# Minibinder mutations against an Actinomadura carrier domain-containing protein

The target was a carrier domain-containing protein from Actinomadura, possibly a single domain of it.

Target sequence: MSNAELGTADEFLTEMEDIYADLKQVRRSIRLGDVIAKDLGVDSLDALEMLVVLENTYGVTLVGNPQVAAVETVGDLHTLLGALTGARA

Starting binder: SKRAVWLMIIRSVKKAVKKNGDLEELLELVEKLLSENKEELDEGDIEFLKAVMIEYIEEVLAKRKQ

Predicted starting complex, target first:
């Protein structure tokens, strides 16, 4: 199995909607400006689950990466994933 | 994947907390899941996962008592 490509912001938002639905068992639209903890209600265990799913989806390392501490919004997360997926090429 | 075991453990705990309000039973489940998978986890991972899951369990159960 190959890792999914990190696509456009819109494609990432679609992927995030699926991840969030699995995470919280509720479907909602997700925007780049959403604050992950506050607007999406993602607690610490939810956040850990989300990071592991993203690692598996995109083939990157997020757990233990100090750059994750700076991620507040969904857009920040997309930017970090872009740097990590681009760096491994 | 290198963290497939993490995902399985986390999801198992979240599912169990939805069904069970007994703190002692949930803590025993956490210990059981970590022990059963210790060959795939180093000690740092075990302590980290345990701490996060215990905090989650306590927070969820506290919210149910309001």

None of these binders was made or assayed, so all structures and binding effects are predictions.

## Helices 1 and 3 around target Leu45

The first mutant, I10Y/Y56K, showed a large decline in predicted affinity from the starting design, which remained the incumbent. Binder Ile10, in helix 1, had rested against target Leu45, Leu48 and Glu49, while Tyr56, in helix 3, had covered target Asp43 and Leu45. The mutant could not be placed reliably on the target. Extra bulk and a new charge beside these leucines may have spoiled the fit, but their effects could not be separated.

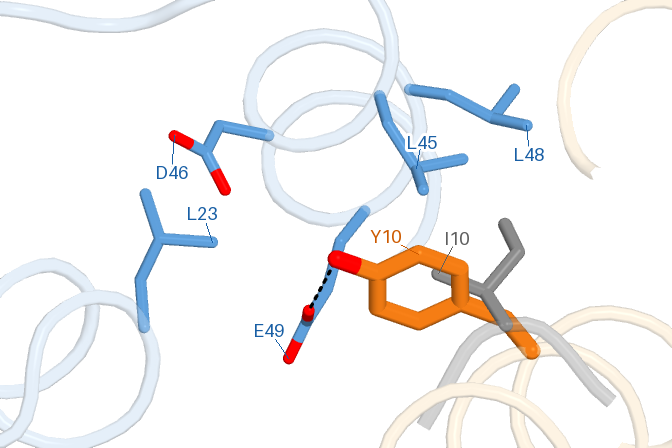
I10Y, with the old side chain in gray, the new one in orange, and target residues including Leu45, Leu48 and Glu49 in blue. Each close-up shows one of several predicted models, with close polar atoms joined by dashes; only those that persist from model to model count as bonds in the text.

S1D/K14L yielded a binder predicted to grip less firmly than the incumbent. Lys14, in binder helix 1, had formed salt bridges with target Asp46 and Glu49 and a hydrogen bond to the target's Leu23 backbone. Leucine could do neither and kept only the contact with target Leu45, which binder Val13 now also touched. At the binder's N-terminus, Asp1 lost serine's hydrogen bond to target Asn56, so either mutation could have contributed.

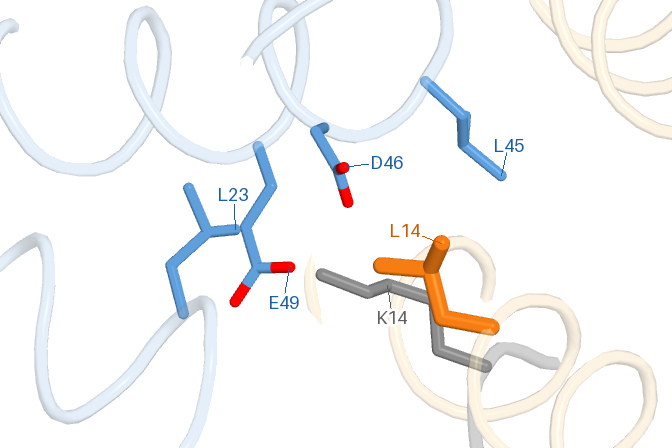
K14L beside target Leu23, Leu45, Asp46 and Glu49.

R3H/K14V/Y56F was expected to bind far less tightly than the incumbent. Arg3, in the binder's N-terminal loop, had paired with target Glu55 and lain against target Val52 and Val63. No dependable complex emerged for the mutant. Valine and a mostly neutral histidine would be poor replacements for two salt-bridging residues, a plausible explanation, although binder position 56 lost its hydroxyl too.

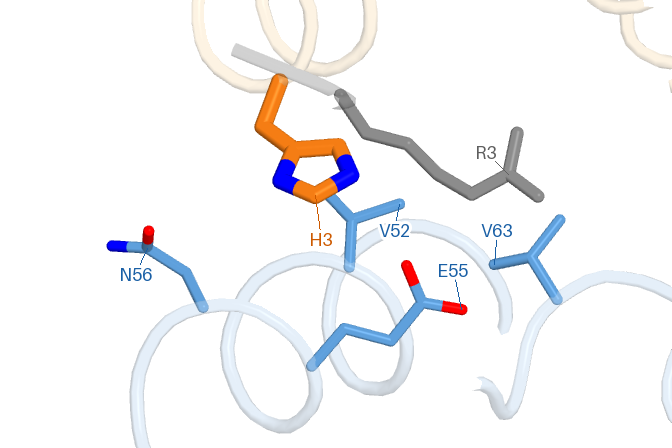
R3H near target Val52, Glu55, Asn56 and Val63.

## The surface around target Leu48 and Val52

When W6F/L7M was compared with the incumbent, its modelled binding was much worse. In binder helix 1, Trp6 had spanned target Leu48, Val52 and Val63, whereas the smaller phenylalanine only grazed the valines. Binder Met7 kept leucine's contacts with target Glu49 and Val52 but missed Val53. Thinner hydrophobic coverage may have outweighed a new salt bridge between binder Arg11 and target Asp22.

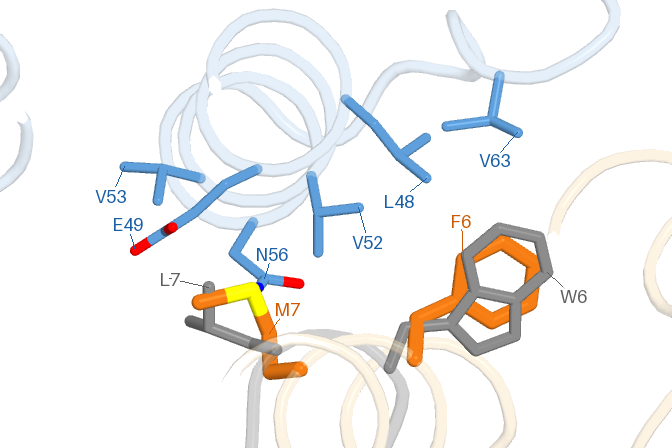
W6F/L7M with target Leu48, Glu49, Val52, Val53, Asn56 and Val63.

With L49H/Y56F, binding dropped below the incumbent's, per the model. In binder helix 3, His49 brushed target Val63 where leucine had brushed Leu48. Binder Phe56 left target Asp43 and lay against Ser44, Leu45 and Leu48. Contacts shifted elsewhere too: binder Arg3 gained hydrogen bonds to the target backbone, Arg3 and Trp6 lost target Val52, and binder Ile10 traded target Leu45 for Val52. This suggested a less favorable seating of the whole binder.

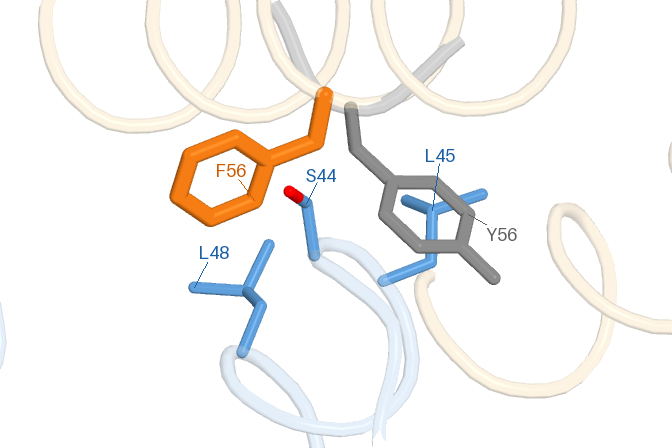
Y56F with target Ser44, Leu45 and Leu48, the old binder superimposed on the new pose.

The affinity prediction for L7M/E55Q was a steep decline from the incumbent. Binder Met7 reached target Val52 and Val53 but no longer Glu49, and binder position 55, in helix 3, had no lasting target contact before or after. These small differences did not explain so large an effect. Both Met7 mutants had fared badly, though neither isolated that mutation.

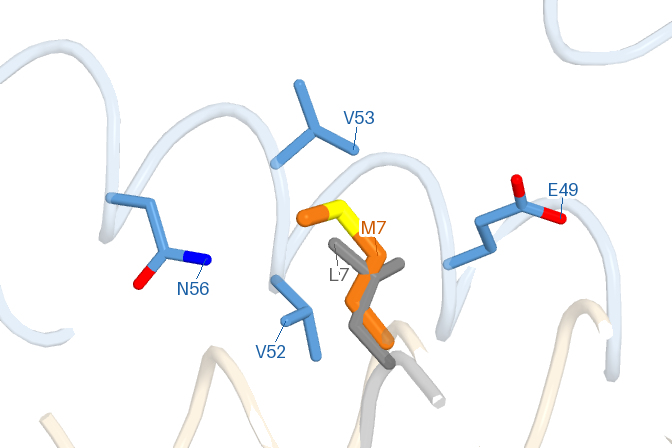
L7M facing target Glu49, Val52, Val53 and Asn56.

L7I/M53L gave a binder predicted to hold the target more firmly, and it became the incumbent. Binder Ile7 kept target Val52 and Val53 while losing Glu49, and Leu53, in binder helix 3, met target Leu45 as methionine had. Binder Arg3 also lost target Val52, so the contacts offered no clear reason for the gain. The less flexible leucine at 53 may have helped, but the two mutations were only assessed together.

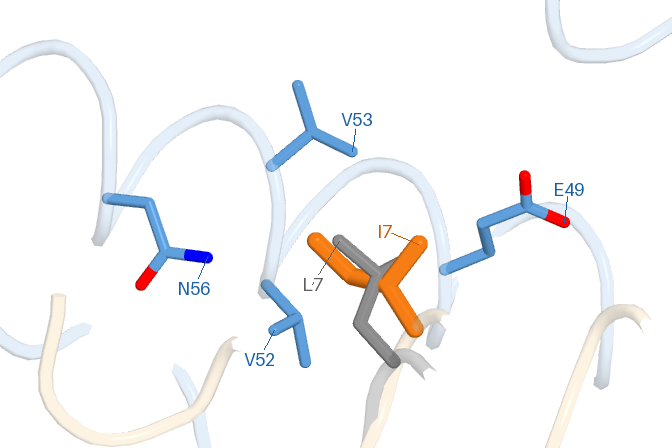
L7I next to target Glu49, Val52, Val53 and Asn56.

W6F/K14M/F48Y was expected to bind much more weakly than the new incumbent, and its position on the target was uncertain. Binder Phe48, in helix 3, had contacted target Leu48 and Val63, next to binder Trp6. The mutations shrank one ring over this nonpolar patch, added a hydroxyl to the other, and removed the charge facing target Asp46 and Glu49. Any of these could have mattered.

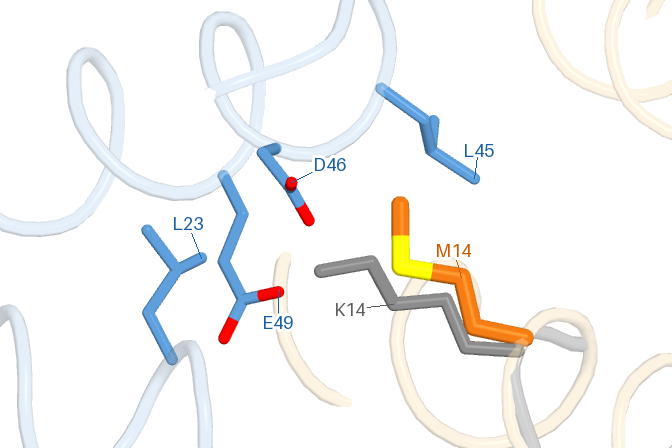
K14M near target Leu23, Leu45, Asp46 and Glu49, the mutant superimposed on the earlier design's pose.

Set against the incumbent, A4R/L49W was judged far worse in computed binding. In binder helix 1, Ala4 had skimmed target Asn56, and arginine found no stable partner. Binder Trp49 reached well beyond the old leucine, covering target Leu48, Val52 and Val63, but binder Trp6 lost exactly those residues. The two tryptophans apparently competed for the same patch.

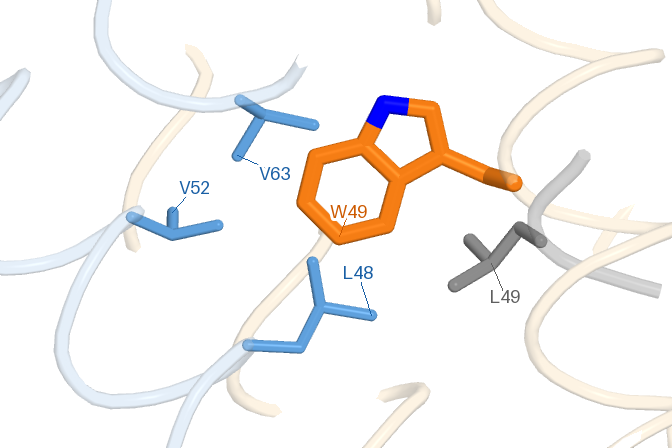
L49W with target Leu48, Val52 and Val63.

## The edge near target Leu23 and Ser44

With K18R/V52F, modelled binding rose above the incumbent's, and both mutations were carried forward. The binder's Val52, in helix 3, had touched only target Leu48, while phenylalanine extended across Ser44, Leu45 and Leu48. In binder helix 1, Arg18 just reached target Leu23, where lysine had made no consistent contact. Binder Tyr56 also gained packing and a hydrogen bond with target Asp43, and binder Lys14 regained its bond to the target's Leu23 backbone. The ring's wider coverage was a likely contributor, though Arg18 may have shared the credit.

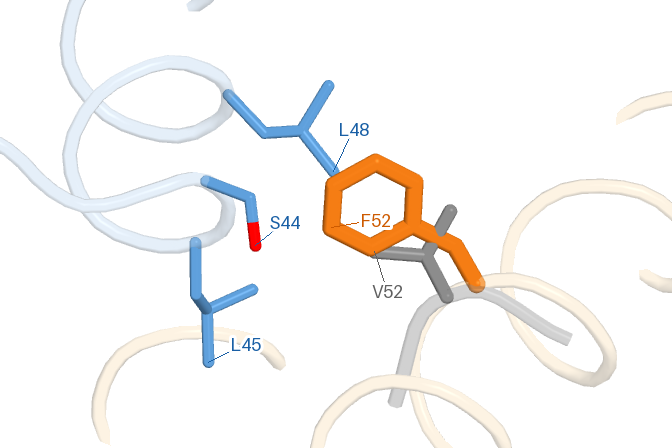
V52F against target Ser44, Leu45 and Leu48.

## The binder's N-terminal loop and early helix 1

Predicted affinity for W6Y/N37Q/K65A showed little departure from the incumbent, which was retained. Binder Tyr6 kept target Val52 but lost Leu48 and Val63. Binder positions 37 and 65, in helices 2 and 3, had no steady target partners in either form. Binder Arg3 rearranged to lie against target Val52 and Asn56 and bond to the Val60 backbone, perhaps compensating for the smaller ring, while binder Lys14 lost its backbone bond.

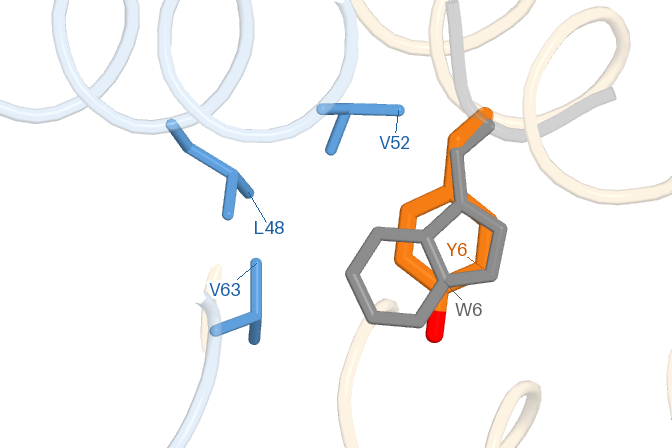
W6Y beside target Leu48, Val52 and Val63.

I7L/V17I/L61A produced a firmer predicted grip and took over as the incumbent. Restoring binder Leu7 recovered target Glu49 alongside Val52 and Val53. Binder positions 17 and 61, in helices 1 and 3, made no lasting target contact before or after. Elsewhere, binder Arg3 regained target Val52, Arg11 paired with target Asp22, and Arg18 settled against target Gln25. The mutations at 17 and 61 may have adjusted how the helices sat, so the gain could not be assigned to Leu7 alone.

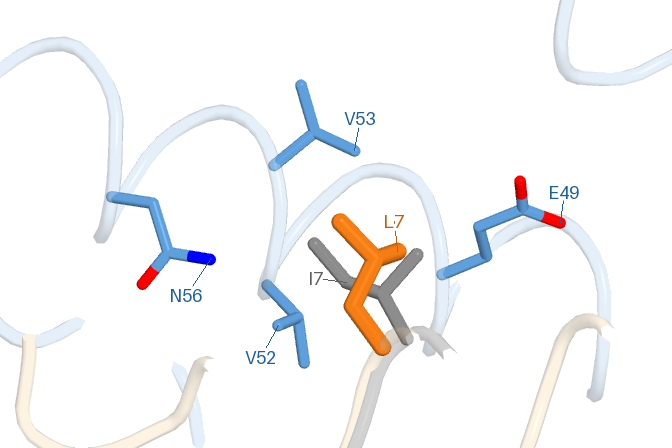
I7L with target Glu49, Val52, Val53 and Asn56.

R3M/L7A was expected to bind about as well as the incumbent and was not kept. Binder Met3 lay along target Val52, Glu55 and Asn56 without a salt bridge, and binder Ala7 scarcely reached target Val52. Binder Ser1 stopped packing against target Asn56, and binder Arg11 lost target Asp22. The contacts did not explain why these losses cost so little, but neither Arg3 nor a large residue at 7 appeared indispensable.

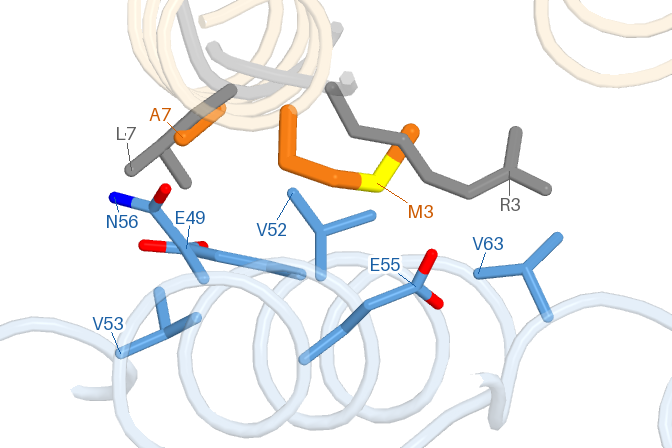
R3M/L7A among target Glu49, Val52, Val53, Glu55, Asn56 and Val63.

## Target Asp46, Glu49 and the neighboring leucines

In the comparison of K14R/F52E/Y56D with the incumbent, computed binding came out far worse. Binder Arg14 preserved the salt bridges to target Asp46 and Glu49. Binder Glu52, however, only grazed target Leu48, and binder Asp56 exchanged target Asp43 for Ser44 while staying against Leu45. Binder Phe48 also slipped from target Leu48 to Val63. Carboxylates were probably poor substitutes for aromatic rings over leucines bordered by acidic residues.

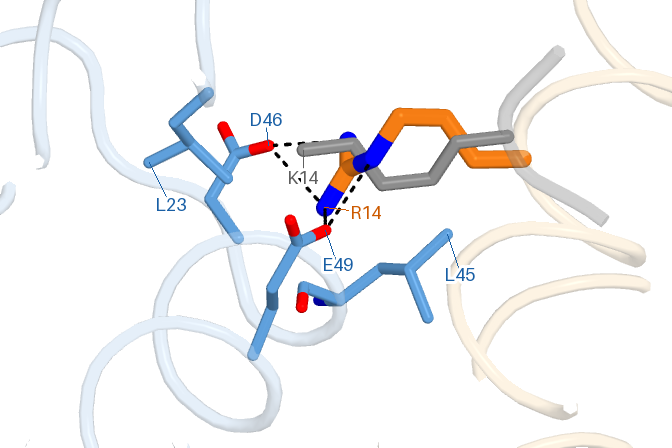
K14R facing target Leu23, Leu45, Asp46 and Glu49.

With just K14R/F52E, predicted binding fell below the incumbent's, though less severely. The previous mutant differed only by Y56D, so tyrosine was favored over aspartate in this background. Binder Arg14 again kept the salt bridges but lacked lysine's bond to the target's Leu23 backbone, and binder Glu52 again gave up most of phenylalanine's packing. Losing that ring seemed the likelier cause, although a cost from arginine could not be excluded.

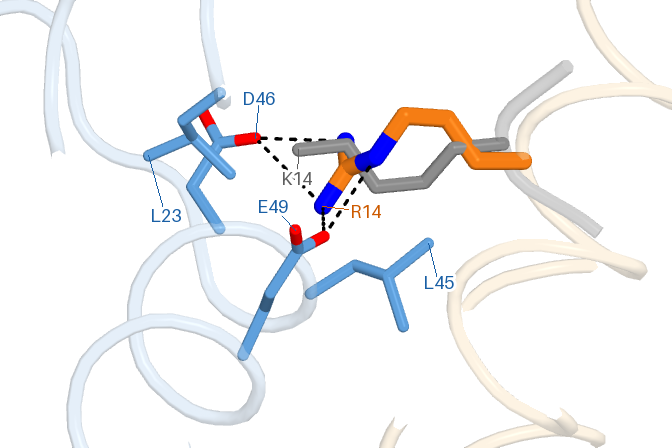
K14R in the double mutant, with target Leu23, Leu45, Asp46 and Glu49.

K14L/R18L brought a large decline from the incumbent in predicted affinity, and no trustworthy bound arrangement was found. Binder Lys14 had bridged target Asp46 and Glu49, and binder Arg18 had leaned on target Gln25. Two leucines stripped positive charge from this stretch of helix 1, presumably weakening its match to the acidic surface.

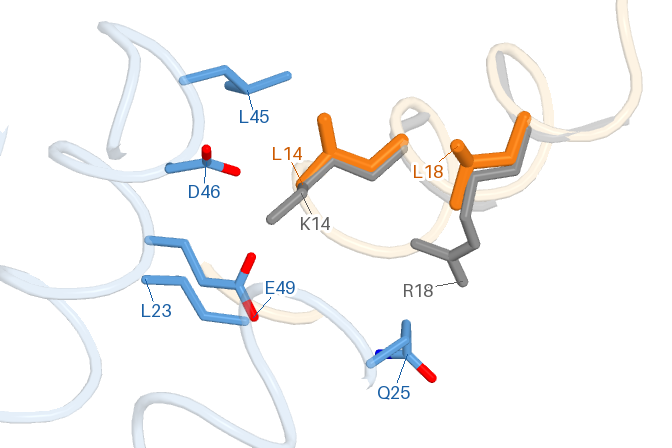
K14L/R18L near target Leu23, Gln25, Leu45, Asp46 and Glu49, the mutant overlaid on the earlier design's pose.

R3N/W6F/I10K yielded a binder predicted to grip far less firmly than the incumbent, with no reliable placement from which to read contacts. Binder Lys10 would put a charge where isoleucine had sat against target Leu45 and Leu48, a cost that nearby target Glu49 might not repay. The binder also lost the arginine that paired with target Glu55 and had a smaller ring at position 6, so the cause remained unresolved.

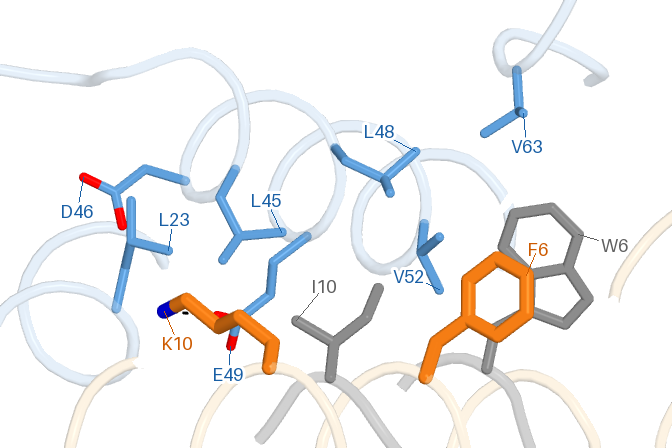
W6F/I10K with target residues including Leu45, Leu48, Glu49, Val52 and Val63.

## The interface as a whole

The best design was the I7L/V17I/L61A mutant. It differed from the start by V17I/K18R/V52F/M53L/L61A, with position 7 back at leucine. Its predicted binding was far better than the starting design's, and its interface was modelled with confidence.

Final binder: SKRAVWLMIIRSVKKAIRKNGDLEELLELVEKLLSENKEELDEGDIEFLKAFLIEYIEEVAAKRKQ

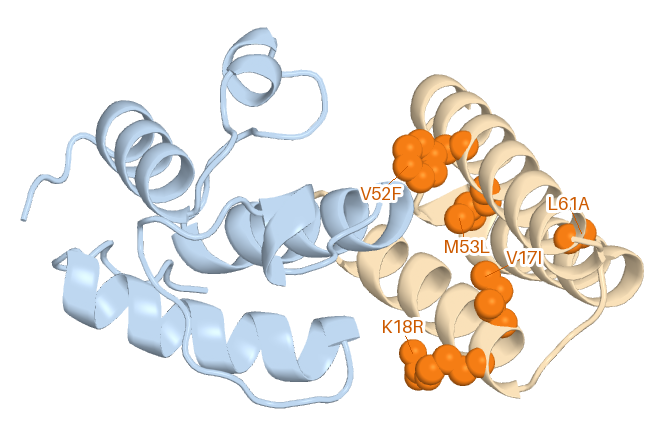
The final complex, with the target in pale blue, the binder in pale orange, and side chains that differ from the start as orange spheres.

The predictions favored hydrophobic coverage of target Leu45, Leu48, Val52 and Val63. The binder supplied it through Trp6, Leu7 and Ile10 in helix 1, and Phe48, Phe52, Leu53 and Tyr56 in helix 3. Around that patch, they favored partners for the target's acidic residues: binder Lys14 for Asp46 and Glu49, binder Arg11 for Asp22 and Glu49, and binder Tyr56 for Asp43. The binder's N-terminal end was more forgiving, accepting Tyr6 in one mutant and Met3 with Ala7 in another.

Because mutations came in combinations, the warnings were mostly patterns. The predictions disfavored every mutant with an uncharged residue at binder position 14, a replacement for Tyr56, phenylalanine at 6, methionine at 7 or glutamate at 52. They also went against mutants with tyrosine or lysine at 10, or histidine or tryptophan at 49. Overall, they favored keeping positive charge opposite the target's acids, keeping new charges off its leucines, and adding aromatic bulk only where it did not displace another binder side chain.